Nanobody design against a YdhG-like domain

The site on this YdhG-like domain-containing protein from Gammaproteobacteria is a mostly helical surface where hydrophobic side chains lie among acids, amides and hydroxyls. A binder has to cover the former while compensating the latter for the water it displaces. All structures and outcomes here are computational predictions, and none comes from an assay.

The target sequence is: MKPASVEDYIASKPPNAQQRLRELQSYLRATVAEAQDLLKWGKPALVDDGILFVYAAAKNHISLHPTPSVVAQLQNQLGSHEYSENTIKFPINEPIPSTLVTTIAELRVFEKNSLGIKWR

The starting nanobody (VHH) is: QLQLVESGGGLVQAGGSLRLSCTASGSTRFMGWFRQGPGKEREFVAVIFFRNGNIYYVDSVKGRFTISRDNAKNTLYLQMNSLKSEDTAVYYCAAQGLRSVSVQYWGKGTRVTVSS

Backbone model:
Amino acid sequence: MKPASVEDYIASKPPNAQQRLRELQSYLRATVAEAQDLLKWGKPALVDDGILFVYAAAKNHISLHPTPSVVAQLQNQLGSHEYSENTIKFPINEPIPSTLVTTIAELRVFEKNSLGIKWR
Amino acid sequence: QLQLVESGGGLVQAGGSLRLSCTASGSTRFMGWFRQGPGKEREFVAVIFFRNGNIYYVDSVKGRFTISRDNAKNTLYLQMNSLKSEDTAVYYCAAQGLRSVSVQYWGKGTRVTVSS
Repeated sequence: MKPASVEDYIASKPPNAQQRLRELQSYLRATVAEAQDLLKWGKPALVDDGILFVYAAAKNHISLHPTPSVVAQLQNQLGSHEYSENTIKFPINEPIPSTLVTTIAELRVFEKNSLGIKWR
Repeated sequence: QLQLVESGGGLVQAGGSLRLSCTASGSTRFMGWFRQGPGKEREFVAVIFFRNGNIYYVDSVKGRFTISRDNAKNTLYLQMNSLKSEDTAVYYCAAQGLRSVSVQYWGKGTRVTVSS
């Protein structure tokens, strides 16, 4: 049965993934308290006049999808975290890094509100 | 309510330098510079984020402009070197307060004219 909400999505995951998803959600929401938690393509998203972030759990990691421009700007600050064009990965067996996630969130919100960059 | 006061604009010859200042009346998440040239839309110039110190520039000013901040004075600076006629604009200080990410504050602007 497909989840009907972000809360149902998180609850459908194994306990360790639930913990990491709630950590990630909490850090993102601290930057964007007014954003709505919605599902997009079956995945958790934060939305405030357009998508800010999409995130999801995989078997061994949590994926965060800000935008290609955020990933490109922050490449030298990602340390050993894996990334691709629009994705940053966090190992499921480690705490979500609050400082890095806050940095990602502040830059994404700035580029949306101040530079008009839409999510993709 | 956050107040921003710019200063330092003026007339300068091409190739010259000018330093803009902007003082904020309170704490901010970021401060930055935007500019609006004659008949153009306002465009981003430079920003500094206070949490991590990250700095971001529009490509057309990289290597020529330097943004910096004096934390003790709540003052943002823009050092503009190697000025070109296309840098002629009203320069606006912008900031985001601590309460909401969707609310941005703007100064009244300071005019920079670069003569050839």

Numbering is sequential along each chain rather than by an antibody scheme, and residues are the binder's unless marked as the target's. Initially, Phe30, Phe44, Val47 and Phe49 gather around target Phe110, while Arg51 forms a salt bridge with target Glu106. Each variant is built on, and compared with, the best design so far, called the template.

Phe30Trp enlarges a ring in the first binding loop that rests against target Phe110. Predicted binding is much stronger, and the variant becomes the template. Tryptophan keeps the same partner, so the gain probably comes from its broader ring covering that hydrophobic side chain more fully.

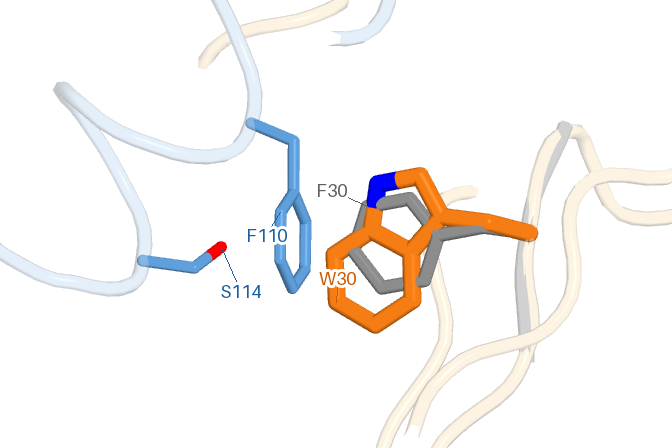
Phe30Trp beside target Phe110 and Ser114, with the old side chain gray, the new one orange and target residues blue. Here and below, any dashes link polar atoms that lie close in one sampled model; a bond that most other predictions lack is treated as absent in the text.

Leu98Pro/Ser100Ile/Val101Ser alters the third binding loop. Leu98 has no stable partner, Ser100 hydrogen-bonds to target Glu34, and Val101 touches target Val109 while its backbone bonds to target Asn113. The variant outperforms the template in silico, and all three changes are kept. Ile100 now lies against target Thr31, Pro98 and Ser101 make no lasting contact, and Gln104 loses a bond to the backbone of target Asn113. New packing or a stiffer loop could be responsible, but the contributions cannot be separated.

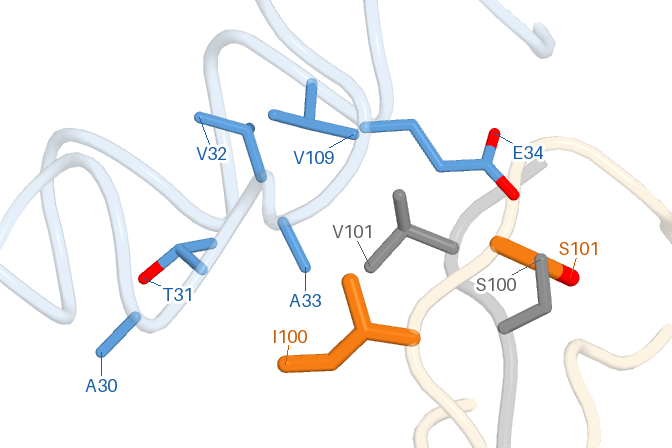
Val101Ser and Ser100Ile with target Thr31, Glu34 and Val109.

Asn54Arg puts a long cation in the second binding loop, replacing an amide that hydrogen-bonds to target Gln77. It underperforms badly in silico, so Asn54 stays. Arginine retains that bond and also reaches target Thr103, but Arg51 loses its own bond to that threonine and its packing against target Glu106. The two arginines may crowd and repel each other.

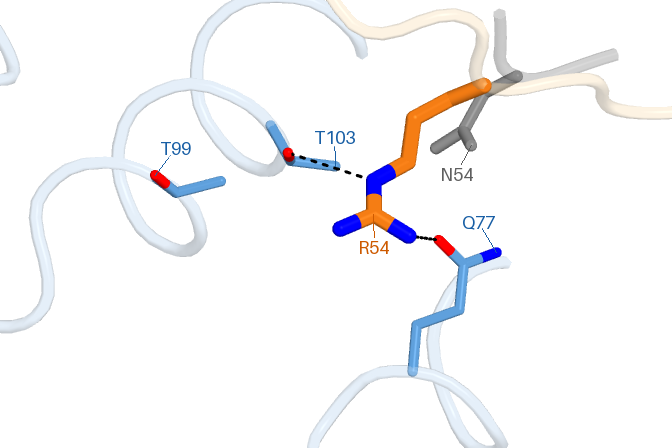
Asn54Arg with target Gln77, Thr99 and Thr103.

Val47Leu/Phe49Val/Arg51Phe changes the middle of the interface. Val47 and Phe49 touch target Phe110, Phe49 also meets target Glu106, and Arg51 engages target Thr102, Thr103 and Glu106. Predicted binding is far weaker, and the template stands. The variant cannot be placed reliably on the target, so its contacts are unknown. Losing the ring at 49 and the charge at 51 together is a plausible cause, though no single change is isolated.

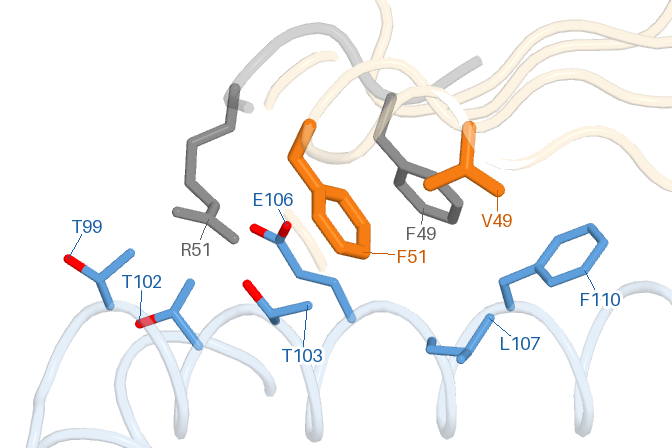
Arg51Phe and Phe49Val with target Thr103, Glu106 and Phe110.

Phe50Ile replaces a ring that has no persistent contact with the target. Predicted binding is essentially unchanged, and Phe50 is retained. Isoleucine finds no partner either, which suggests that this position contributes little despite lying between two interface residues.

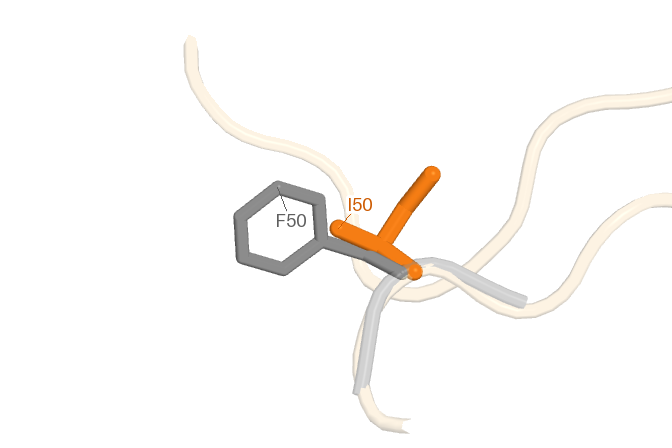
Phe50Ile, with no target residue near enough to draw.

Arg51His shortens the side chain that lies against target Thr102, hydrogen-bonds to target Thr103 and pairs with target Glu106. The variant underperforms in silico and is set aside. Histidine only grazes the glutamate. Its rigid, mostly neutral ring may take up room without presenting a well-placed hydrogen-bonding group.

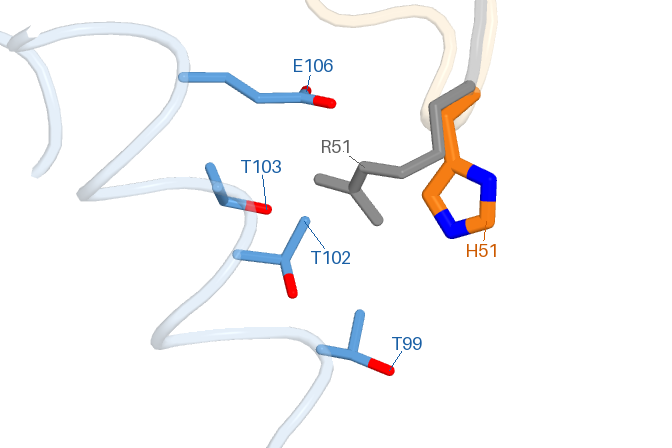
Arg51His with target Thr102, Thr103 and Glu106.

Phe49Leu/Arg51Asn/Asn52Gln replaces that same arginine, the ring touching target Glu106 and Phe110, and the amide bonded to target Thr103. The result is much weaker predicted binding, and none of the changes is kept. Leu49 retains the ring's partners, Asn51 meets target Glu106 through packing and a backbone hydrogen bond, and Gln52 rests on target Thr102. Contacts also shift at Asn54, Ile100 and Gln104. The combination probably fits the helix less well, but the cost cannot be assigned to one change.

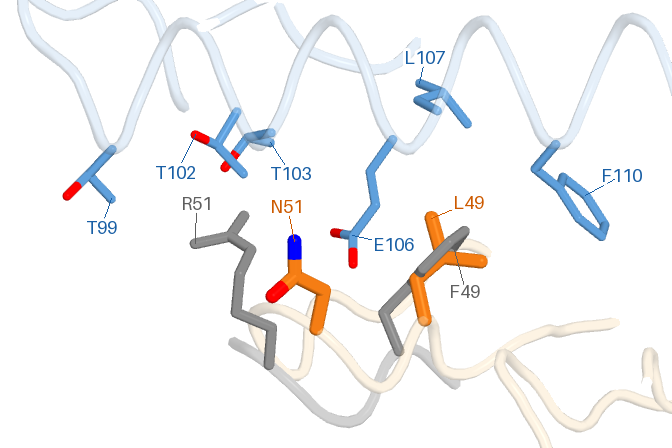
Arg51Asn and Phe49Leu with target Thr102, Glu106 and Phe110.

Ile100Leu moves the branch point of a side chain that sits against target Thr31. The two designs perform alike in silico, and Ile100 remains. Leucine touches the same threonine, so this contact appears to accept either shape.

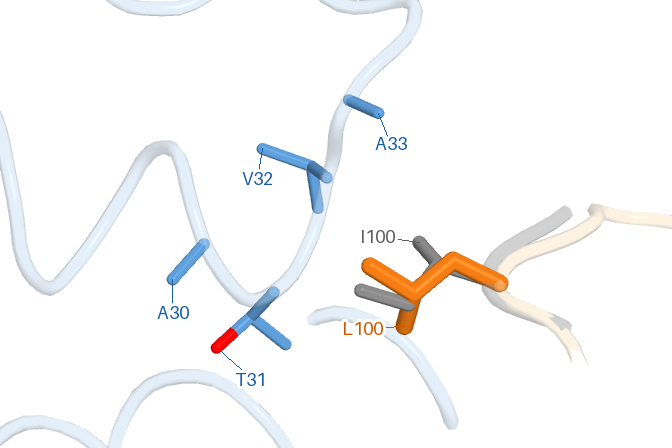
Ile100Leu with target Ala30, Thr31, Val32 and Ala33.

Trp30Phe restores the original ring at the contact with target Phe110. Predicted binding is far weaker, so tryptophan stays. No dependable bound arrangement emerges for this variant. The reversal agrees with the forward change and implies that the larger ring still matters after the third loop has been altered.

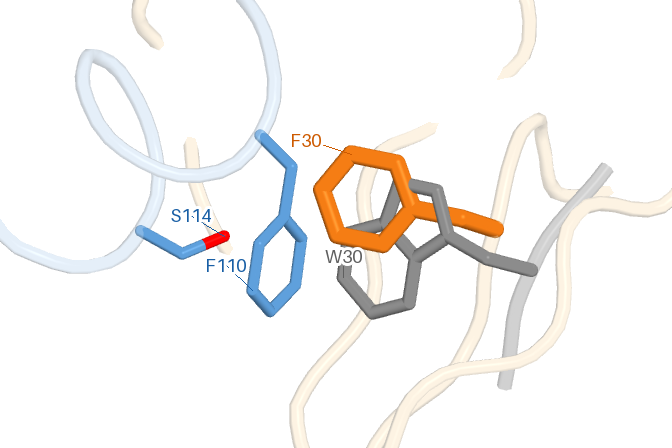
Trp30Phe with target Phe110 and Ser114.

Gly97Asn adds a side chain at a third-loop position with no regular target contact. It outperforms the template in silico and is carried forward. Asn97 has no partner either, but elsewhere Arg29 bonds to the backbone of target Ala30, Phe34 meets target Phe110, and Asn54 bonds to target Thr103. Arg51 meanwhile loses its hold on target Thr103 and Glu106, including the salt bridge. Replacing a flexible glycine may restrict the loop usefully, though the contacts give no clear explanation.

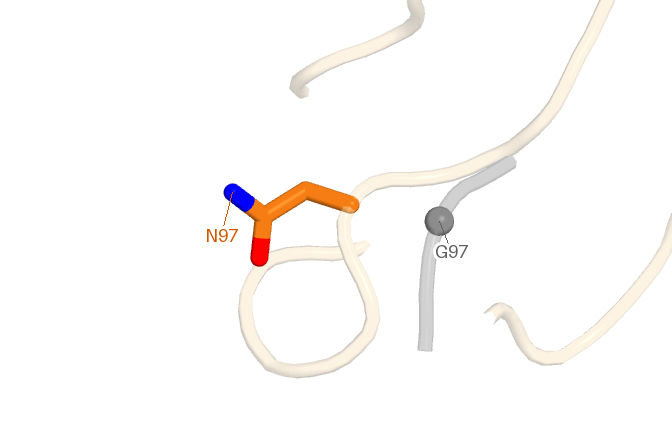
Gly97Asn, with no target residue within drawing range.

Asn54Leu exchanges the amide, now bonded to target Thr103, for a hydrocarbon of similar size. Predicted binding is weaker, and the change is dropped. Leucine settles against target Leu74 and Leu107, while Tyr56 loses those very contacts. It seems to give up a hydrogen bond merely to take over a neighbor's packing.

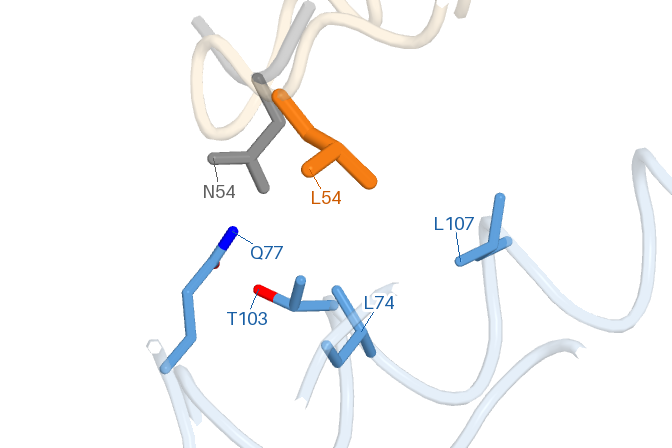
Asn54Leu with target Leu74, Gln77, Thr103 and Leu107.

Ile55Thr puts a smaller, polar residue at a position that does not consistently touch the target. The variant is level with the template in silico and is not adopted. Thr55 also stays clear of the target. Arg51 regains its contacts with target Thr103 and Glu106, while Phe34 and Asn54 lose their recently gained ones, suggesting alternative arrangements of similar worth.

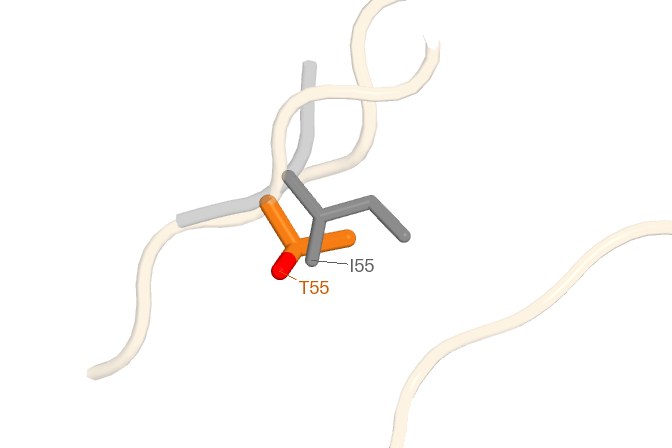
Ili-to-threonine is shown as Ile55Thr, with no target residue close enough to appear.

Phe50Ile/Val103Lys/Gln104Met changes two residues without stable partners, along with a glutamine that hydrogen-bonds to target Ser114 and the backbone of target Asn113. It underperforms by a wide margin in silico, leaving the template as it is. Met104 still touches target Ser114 but forms neither bond, and Ile50 and Lys103 remain unengaged. Bonds from Asn54 to target Thr103 and from Ser101 to target Asn113 also disappear. Loss of the amide at 104 is the likeliest cause, although that change is not tested alone.

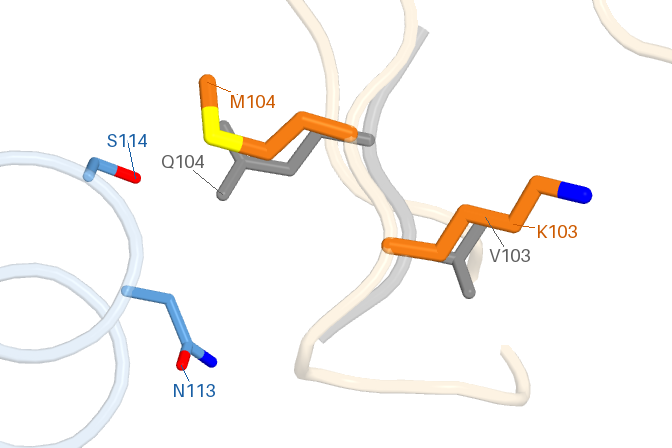
Gln104Met and Val103Lys with target Asn113 and Ser114.

Thr28Ala/Arg29Thr/Val103Lys combines the same lysine with two first-loop changes. Of the old residues, only Arg29 has a steady contact, a hydrogen bond to the backbone of target Ala30. Predicted binding is stronger, and this becomes the template. None of the new residues engages the target. Phe34 trades target Leu115 for target Ser114, Phe49 gains target Leu107, Arg51 replaces Asn54 at target Thr103, and Tyr56 leaves target Leu74. The benefit looks indirect and cannot be credited to one change, but Lys103 is evidently tolerable in this setting.

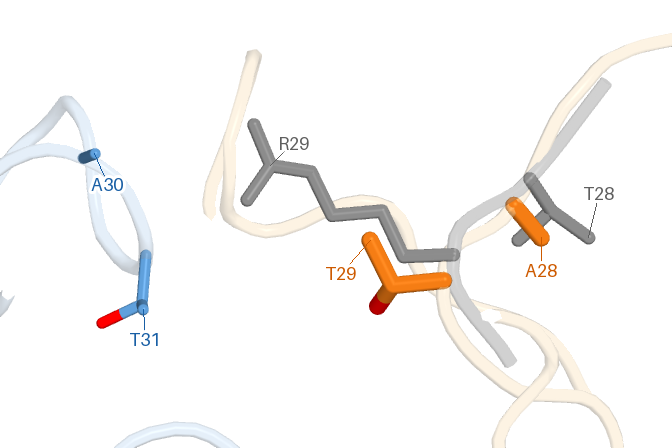
Arg29Thr and Thr28Ala with target Ala30 and Thr31.

Arg99Pro replaces a third-loop residue that lies along target Ala30 and Thr31, bonds to that alanine's backbone and forms a salt bridge with target Glu106. The variant underperforms severely in silico, and Arg99 is kept. Proline holds none of these contacts. Gln96 also loses target Asn113, and the backbone bond between Pro98 and target Ala33 breaks. Besides removing the charge, a second consecutive proline probably distorts the loop.

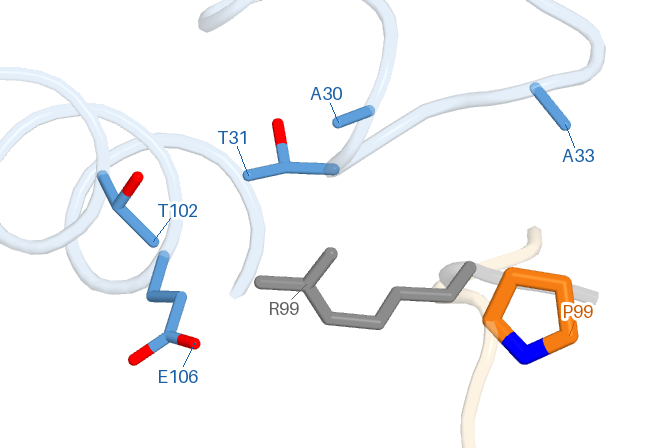
Arg99Pro with target Ala30, Thr31, Ala33 and Glu106.

Arg51Ser puts a small hydroxyl in place of the arginine, which in this template engages target Thr102, Thr103 and Glu106. Predicted binding holds about steady, and the template keeps Arg51. Serine hydrogen-bonds to target Glu106, while Ser102 loses a bond to target Asp48. The salt bridge from 51 thus appears dispensable here, perhaps because serine supplies a polar contact that histidine, in an earlier template, does not.

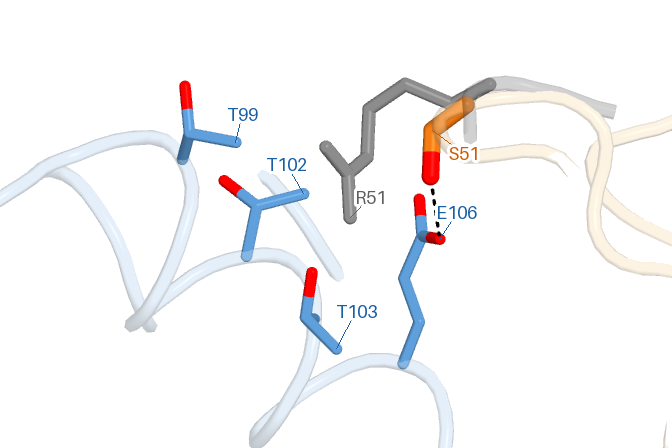
Arg51Ser with target Thr102, Thr103 and Glu106.

Phe49Tyr adds a hydroxyl to the ring nestled against target Glu106, Leu107 and Phe110. Predicted binding is much weaker, and the change is discarded. Tyrosine bonds to the backbone of target Glu106 and still meets target Phe110, but loses target Leu107. Accommodating the hydroxyl probably shifts the ring at a cost the new bond cannot repay.

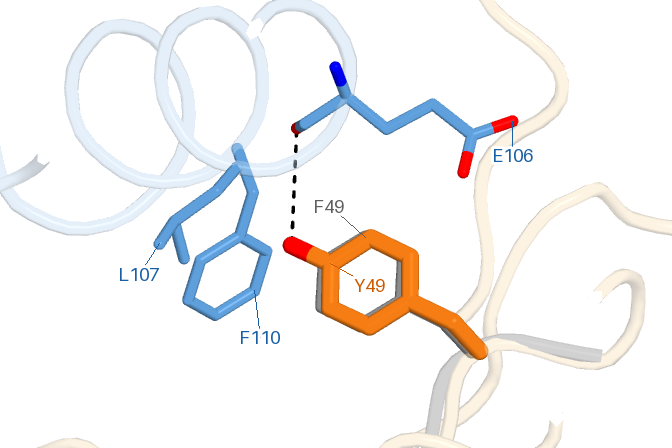
Phe49Tyr with target Glu106, Leu107 and Phe110.

Phe49Leu, on its own, puts a smaller aliphatic side chain among those same target residues. It underperforms heavily in silico, so Phe49 remains. Leucine keeps only target Leu107. Trp30 gains target Ser114, but Phe34 loses target Phe110 and Arg51 loses its bond to target Thr103. Taken with tyrosine and the earlier combinations, this suggests that the position needs a flat, wholly nonpolar ring.

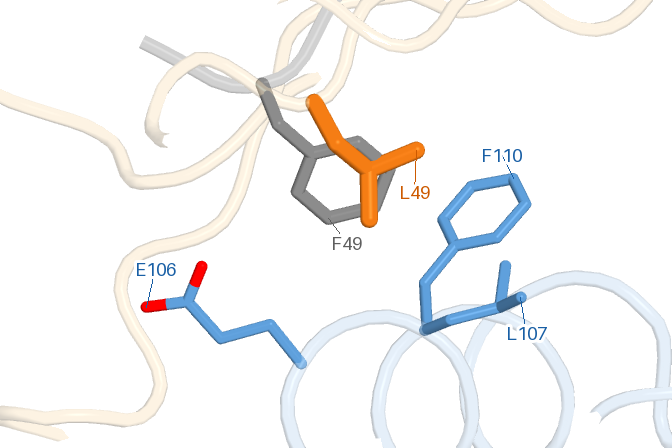
Phe49Leu with target Glu106, Leu107 and Phe110.

Ser102Arg brings a positive charge to a position that hydrogen-bonds to target Glu34 and Asp48. There is no appreciable change in predicted binding, and Ser102 stays. Arginine forms salt bridges with both acids, while Ser101 loses its bond to target Glu34. The cost of dehydrating and ordering a long, charged side chain may cancel the added attraction.

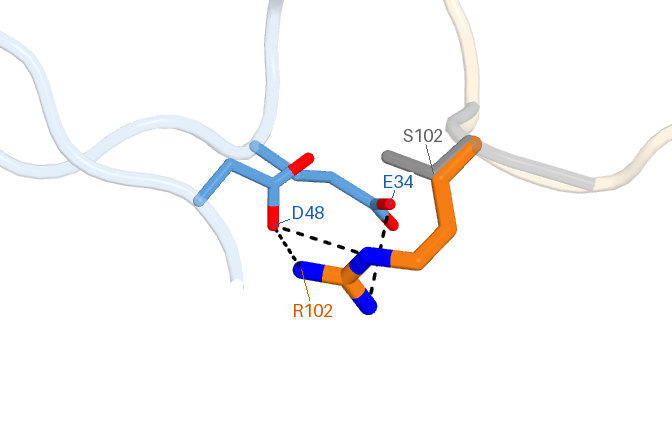
Ser102Arg with target Glu34 and Asp48.

The best design overall carries Thr28Ala/Arg29Thr/Phe30Trp/Gly97Asn/Leu98Pro/Ser100Ile/Val101Ser/Val103Lys. Its predicted binding is far stronger than that of the starting nanobody, and its interface is modelled with confidence.

Its sequence is: QLQLVESGGGLVQAGGSLRLSCTASGSATWMGWFRQGPGKEREFVAVIFFRNGNIYYVDSVKGRFTISRDNAKNTLYLQMNSLKSEDTAVYYCAAQNPRISSKQYWGKGTRVTVSS

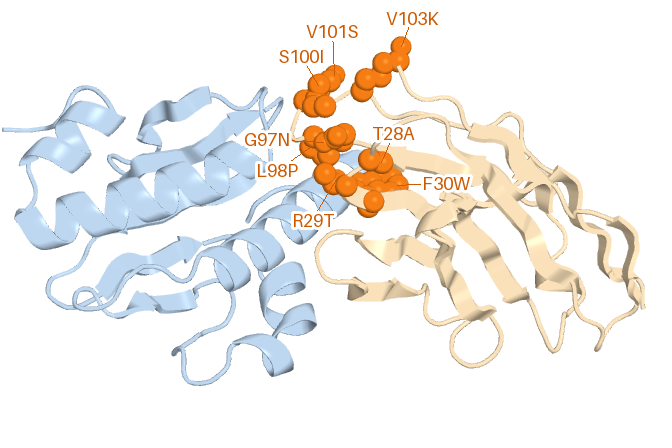
The whole final complex, with the target pale blue, the binder pale orange and side chains that differ from the start as orange spheres.

The predictions favor, above all, a hydrophobic enclosure for target Phe110, built from Trp30, Phe34, Phe44, Val47 and Phe49. The clearest preferences are tryptophan over phenylalanine at 30, and phenylalanine over tyrosine or leucine at 49.

Around this core, they favor well-placed polar groups. Arg99 links target Ala30 and Glu106, Asn54 offers a compact amide to target Gln77 or Thr103, and Gln104 bonds to target Ser114, although the evidence for glutamine comes from a combined change. Position 51 accepts arginine or serine, as does 102, and position 100 accepts isoleucine or leucine. Asparagine is preferred to glycine at 97 even without touching the target.

The changes to avoid, by these predictions, are a smaller ring at 30, a polar or aliphatic replacement at 49, histidine at 51, arginine or leucine at 54, and proline at 99. An added salt bridge or hydrophobic contact is no assurance of stronger predicted binding, particularly when a neighboring residue loses its own contact in exchange.